# Substitutions in a nanobody designed against ribosomal protein L30e

The target was the 50S ribosomal protein L30e from Nitrososphaerota.

Target sequence: MKVLEKVIRDAVAADKYKSGVKEVLQSVKGTKLIIVSKSIDSADRAKLEEQAKAANVAVYEYHGTSVQLGKLCNKPFRITAIAIKSGTAAEIEAIMAEKEAAAAK

Starting nanobody, numbered sequentially: QVQLQESGGGLVQPGGSLRLSCAASGFSLSGAYLRWYRQAPGEEREFVAFINPSGSTTNYADSVKGRFTISRDNGKNTLYLQMNSLKPEDTAVYFCVALSDDVGFSWGQGTQVTVSS

Folding the sequences together gives this model.
Amino acid sequence: MKVLEKVIRDAVAADKYKSGVKEVLQSVKGTKLIIVSKSIDSADRAKLEEQAKAANVAVYEYHGTSVQLGKLCNKPFRITAIAIKSGTAAEIEAIMAEKEAAAAK
Amino acid sequence: QVQLQESGGGLVQPGGSLRLSCAASGFSLSGAYLRWYRQAPGEEREFVAFINPSGSTTNYADSVKGRFTISRDNGKNTLYLQMNSLKPEDTAVYFCVALSDDVGFSWGQGTQVTVSS
Repeated sequence: MKVLEKVIRDAVAADKYKSGVKEVLQSVKGTKLIIVSKSIDSADRAKLEEQAKAANVAVYEYHGTSVQLGKLCNKPFRITAIAIKSGTAAEIEAIMAEKEAAAAK
Repeated sequence: QVQLQESGGGLVQPGGSLRLSCAASGFSLSGAYLRWYRQAPGEEREFVAFINPSGSTTNYADSVKGRFTISRDNGKNTLYLQMNSLKPEDTAVYFCVALSDDVGFSWGQGTQVTVSS
């Protein structure tokens, strides 16, 4: 999980992110990766997936709650969805590979 | 104009084989991380197979392991999925996906695979 944490922290520190389902939906274009908590409402998840597909953006499901995702983003509040605006293909690949390895279990 | 186009889908009997192709135009697949996903009606999109830029690393979902083979031909700018021993559970729309610094995540439009007797 070190790559995920690094990518998130770098984006937050550089103000290259949007957090919140509404904010993410409004900014999908130009996003490198969308991260959602497992506690996201299924209707919101579906909207994000649809718009992400249209904009050629991946959706990564973080295994924890919105509280845990907020802590990962170094924020004192819940984050249900976050759009990451920075990161290299190699970094994003490492994140996606970890997700896919976990799914294979 | 960046585009991925899948082909090779169709109707096949259980136990049959299909070879899917995904041709890239407007960018080079060289250096890209490539994947196949599939989506059955009413289901979320699921990971099928992965191949890294050099082709030295591949990975498969457990449900297809041993039956499907991902490969790439950078000279033809094309990604492949060889699907053997097909089952009704493999029925889905299959999408190719490329990840690179040039195009971010780029999805194809999908090709329908139907396995039915």

All structures and binding effects described here were computed, and none was tested experimentally.

## Round 1: aspartate in place of Tyr33, lysine in place of Arg35 and lysine in place of Asp101

The starting binder had no reliably modeled position, so these CDR1 and CDR3 residues had no assignable contacts. With the substitutions in place, it was predicted to underperform the start, which remained the running best. The variant also lacked a dependable pose, leaving the decline unexplained.

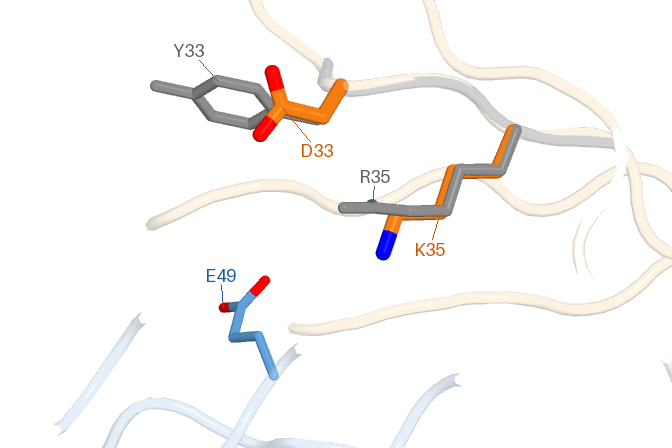
Lys35 and Asp33 near target Glu49, with the old binder overlaid on the new pose (old side chains gray, new orange, target blue). Here and below, any dashes link polar atoms that lie close in one sampled model; a bond that most other predictions lack is treated as absent in the text.

## Round 2: isoleucine in place of Leu29, phenylalanine in place of Tyr33 and tyrosine in place of Phe105

These starting residues likewise had no established contacts. Given the substitutions, the model expected greatly improved binding, and all three were carried into the new running best.

A defined pose emerged. The binder's Phe33 rested against target Ala90 and Glu93. Its Tyr105 lay against target Val57, Ala58 and Met96 and formed a backbone-to-backbone hydrogen bond with target Asn56, while Ile29 made no consistent contact. Aromatic rings covering these largely nonpolar surfaces plausibly helped, although no substitution could be credited alone.

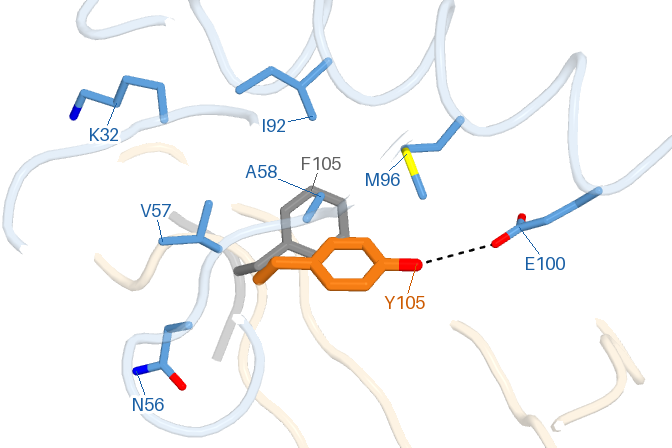
Tyrosine in place of Phe105, with target Asn56, Val57, Ala58 and Met96.

## Round 3: glutamate in place of Phe33 and asparagine in place of Asp101

The binder's Phe33 had covered target Ala90 and Glu93, while Asp101 touched target Ala89 and hydrogen-bonded to its backbone. Introducing this pair gave much looser predicted binding. The pose became uncertain, perhaps because a carboxylate replaced a ring beside the target's negatively charged Glu93.

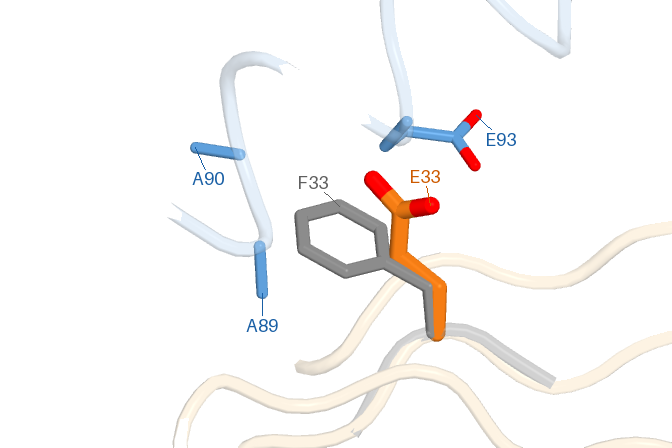
Glu33 overlaid on the earlier pose, with target Ala89, Ala90 and Glu93.

## Round 4: tryptophan in place of Arg35 and arginine in place of Val103

The binder's Arg35 had formed salt bridges with target Glu93 and Glu100, whereas Val103 only grazed target Asn56. The variant's predicted affinity sank far below the running best. No credible pose remained. Tryptophan could not supply the charge pairing, a likely cost, though Arg103 may have contributed.

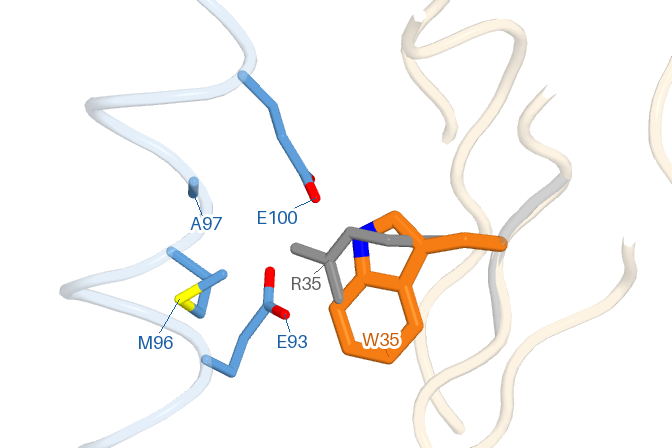
Trp35 overlaid on the earlier pose, with target Glu93 and Glu100.

## Round 5: valine in place of Pro53 and phenylalanine in place of Tyr105

The binder's Pro53, in CDR2, had no persistent contact, while Tyr105 met target Asn56, Val57, Ala58 and Met96. The predicted binding outlook was strongly negative.

Val53 made no lasting contact either. Phe105 lay against target Ala58, Ile92 and Met96 without the Asn56 bond, and binder Trp107 lost contact with target Lys53. Since the missing bond joined backbones, removing the hydroxyl may have acted indirectly, by reseating the loop.

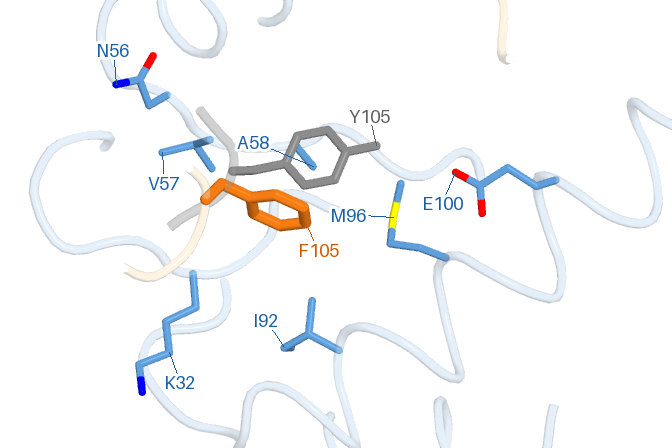
Phenylalanine in place of Tyr105, with target Asn56, Ala58, Ile92 and Met96.

## Round 6: tyrosine in place of Phe33 and phenylalanine in place of Tyr105

These reversions affected the rings against target Ala90 and Glu93 and the target's Asn56 patch, respectively. With both in place, the binder was predicted to fall far short of the running best.

Tyr33 kept the old contacts and added target Ala89, while binder Trp107 moved from target Lys53 to Asn56. Phe105 again favored target Ile92 and lacked the backbone bond, suggesting a shared cause with round 5.

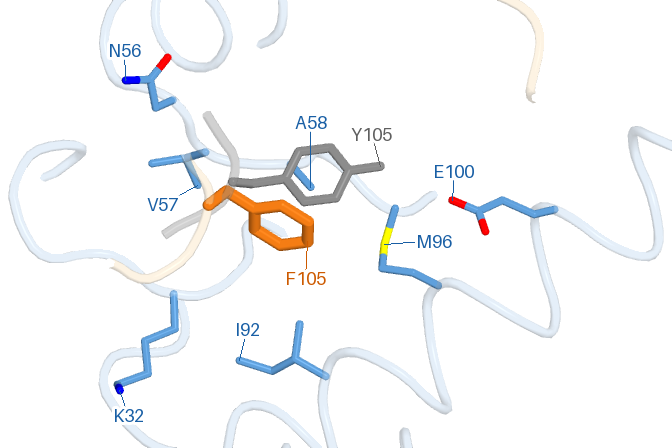
Phenylalanine in place of Tyr105, with target Asn56, Val57, Ala58 and Ile92.

## Round 7: arginine in place of Gly104 and phenylalanine in place of Tyr105

The binder's Gly104 had brushed target Asn56, to which Tyr105 was hydrogen-bonded. Given this pair, the model expected sharply diminished binding. It could not place the variant reliably. Phe105 had already accompanied large losses, so Arg104 was not necessarily responsible.

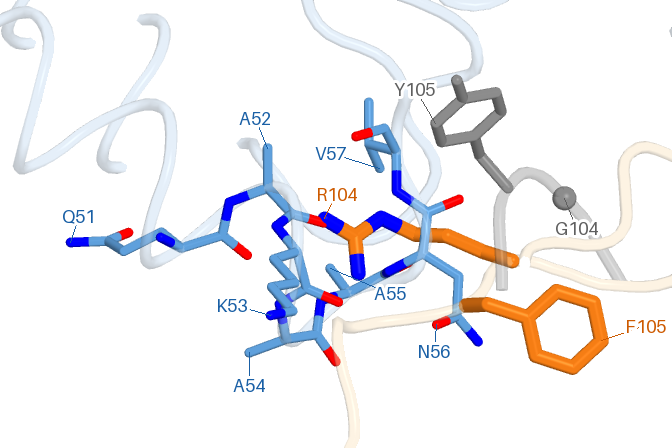
Phe105 and Arg104 overlaid on the earlier pose, with target Gln51 through Val57.

## Round 8: isoleucine in place of Leu99 and arginine in place of Gly104

The binder's Leu99 had nestled against target Ala89, Ile92 and Glu93, and Gly104 had skimmed target Asn56. Introducing these substitutions gave far looser computed binding. No dependable pose survived. Isoleucine branches closer to the backbone and might have fitted the helix poorly, but its effect was not isolated.

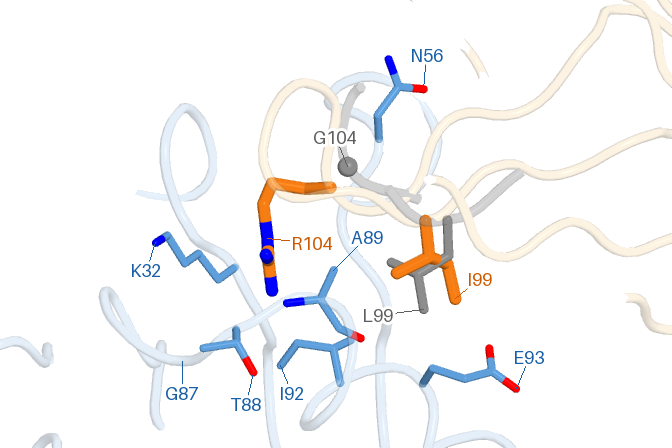
Ile99 and Arg104, with target Asn56, Ala89, Ile92 and Glu93.

## Round 9: leucine in place of Phe33 and glutamine in place of Tyr105

The binder's rings had covered target Ala90 and Glu93, and target Val57, Ala58 and Met96, respectively. The variant's modeled affinity dropped far below the running best. Its placement was unresolved, possibly because neither replacement offered a broad, flat packing surface.

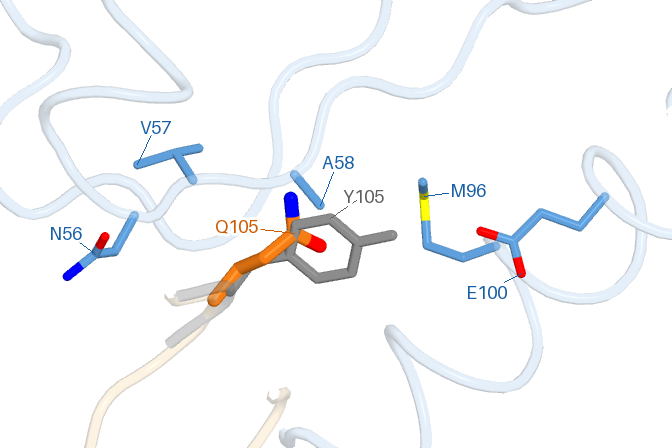
Gln105 overlaid on the earlier pose, with target Asn56, Val57, Ala58 and Met96.

## Round 10: histidine in place of Phe33, valine in place of Asp101 and glutamine in place of Tyr105

The binder's Phe33 and Asp101 had engaged the target helix around Ala89 and Ala90, and Tyr105 the Asn56 patch. The computed outlook was again strongly unfavorable, and the pose indeterminate. Histidine and glutamine may have been too polar for these surfaces, and valine could not accept aspartate's hydrogen bond.

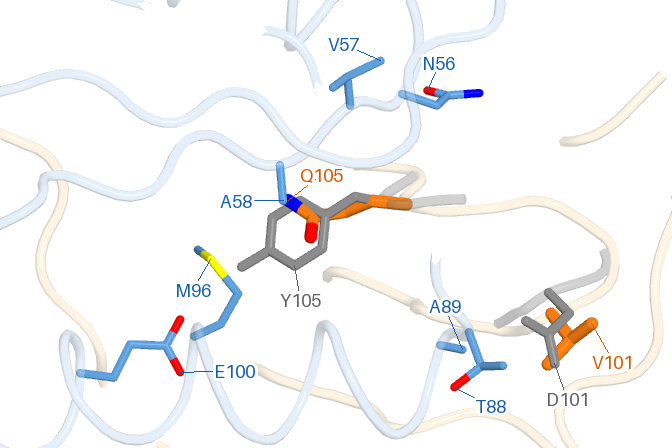
Gln105 and Val101 overlaid on the earlier pose, with target Asn56, Ala58 and Ala89.

## Round 11: glycine in place of Arg35 and leucine in place of Tyr105

The binder's Arg35 had paired with target Glu93 and Glu100, and Tyr105 had covered target Val57, Ala58 and Met96. With these substitutions, the binder was predicted to underperform the running best by a wide margin. It had no settled pose, plausibly reflecting removal of both charge and ring.

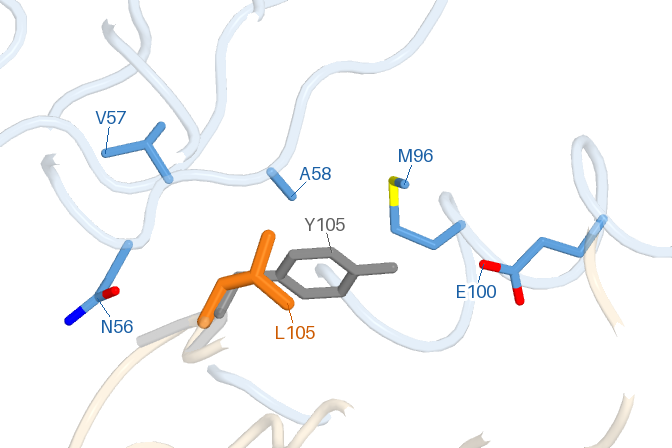
Leu105 overlaid on the earlier pose, with target Val57, Ala58 and Met96.

## Round 12: alanine in place of Ser100 and leucine in place of Tyr105

The binder's Ser100 had only grazed target Ala89, whereas Tyr105 engaged the Asn56 patch extensively. Given this pair, the model expected greatly weakened binding. The pose was unreliable. Because serine made so little contact, leucine seemed the likelier cause, suggesting that hydrophobicity alone was insufficient at position 105.

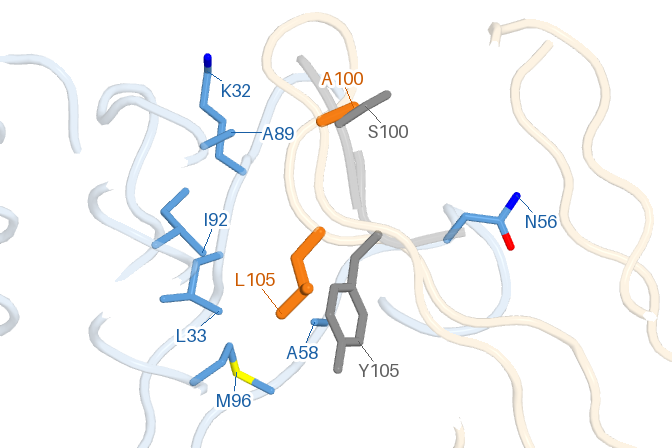
Leu105 and Ala100, with target Asn56, Ala58, Ala89 and Met96.

## Round 13: tyrosine in place of Arg35 and phenylalanine in place of Tyr105

The original binder residues had supplied the salt bridges to target Glu93 and Glu100 and the bond to target Asn56. Introducing this pair gave much looser predicted binding. Unlike in rounds 5 and 6, no clear pose persisted, so losing the positive charge may have compounded the problem.

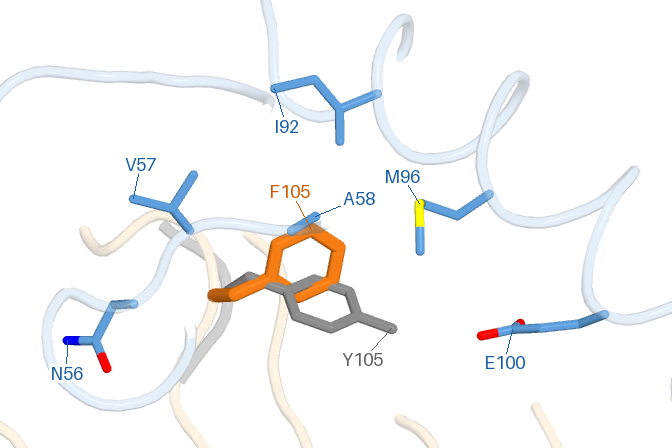
Phe105 overlaid on the earlier pose, with target Asn56, Ala58, Ile92 and Met96.

## Round 14: isoleucine in place of Phe33, phenylalanine in place of Leu99 and isoleucine in place of Val103

The binder's Phe33 and Leu99 had flanked target Glu93, while Val103 lightly touched target Asn56. The variant's expected affinity fell far below the running best. No trustworthy pose emerged. Shrinking position 33 while enlarging position 99 may have spoiled the fit against the helix.

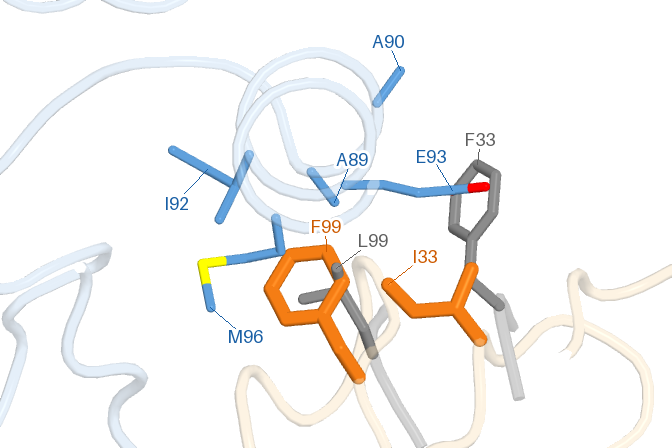
Phe99 and Ile33, with target Ala89, Ala90, Ile92 and Glu93.

## Round 15: asparagine in place of Asp101 and valine in place of Tyr105

The binder's Asp101 and Tyr105 had hydrogen-bonded to the backbones of target Ala89 and Asn56, respectively. The predicted outlook was markedly negative, with no secure pose. Valine was probably too short to cover tyrosine's patch, although asparagine's share remained unknown.

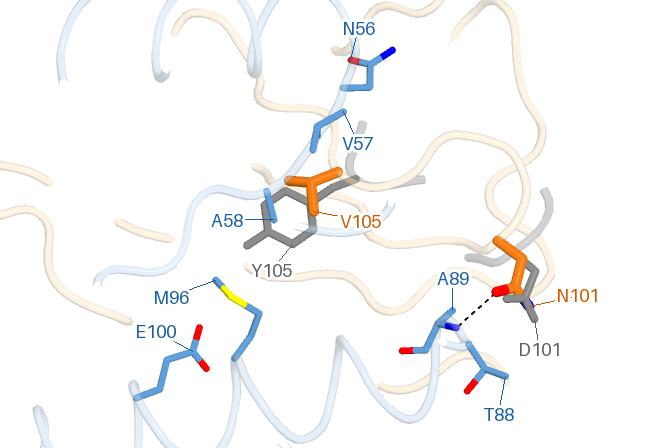
Val105 and Asn101, with target Asn56, Ala58, Ala89 and Met96.

## Round 16: arginine in place of Gly104 and phenylalanine in place of Ser106

Both binder residues had made only glancing contact with target Asn56. With the substitutions in place, the binder was predicted to outperform the running best, and both were kept.

Phe106 lay against target Asn56, which Arg104 still only brushed. The binder's Val103 gained contacts with target Lys32, Ala89 and Ile92. Meanwhile, Leu99 lost contact with target Ala89, Asp101 lost its bond to that residue, and Tyr105 left target Met96. The new packing apparently outweighed these losses, though neither substitution was tested alone. Arg104 was evidently tolerable here, pointing toward its partners as the problem in rounds 7 and 8.

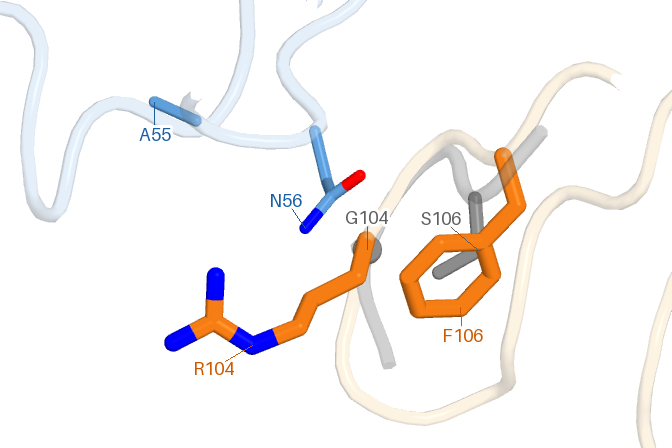
Phe106 and Arg104, with target Ala55 and Asn56.

## The resulting design and the target's preferences

The best design overall combined Ile29, Phe33, Arg104, Tyr105 and Phe106. Its predicted binding far exceeded that of the start, although the interface was modeled with only moderate confidence.

Final sequence: QVQLQESGGGLVQPGGSLRLSCAASGFSISGAFLRWYRQAPGEEREFVAFINPSGSTTNYADSVKGRFTISRDNGKNTLYLQMNSLKPEDTAVYFCVALSDDVRYFWGQGTQVTVSS

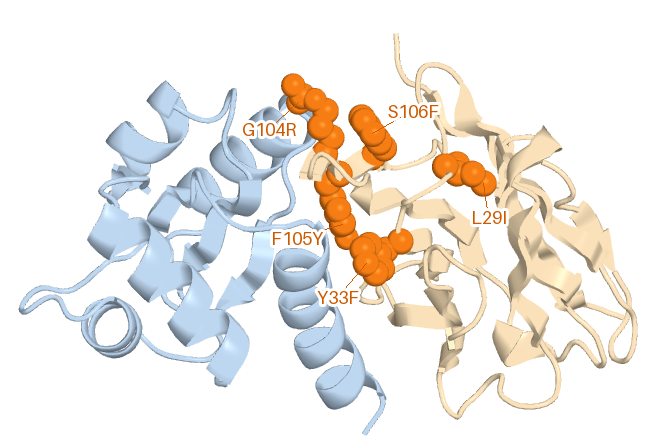
The final complex, with the target pale blue, the binder pale orange and side chains differing from the start as orange spheres.

The predictions favored nonpolar packing along the target helix: binder Phe33 against Ala89, Ala90 and Glu93, Leu99 against Ile92 and Glu93, and Val103 against Ala89, Ile92 and nearby Lys32. The target's Glu93 and Glu100 suited a positive partner, binder Arg35. Around it, binder Phe50 met target Glu93, while framework residues Tyr37 and Phe47 met target Glu100, the tyrosine through a hydrogen bond. The target loop from Asn56 to Ala58 suited aromatic residues, with binder Tyr105 holding the backbone bond and Phe106 alongside.

Within the limits of substitutions always made in combination, the predictions argued against neutralizing Arg35, placing polar or aliphatic side chains at position 33, reshaping Leu99, and replacing Tyr105, even with phenylalanine.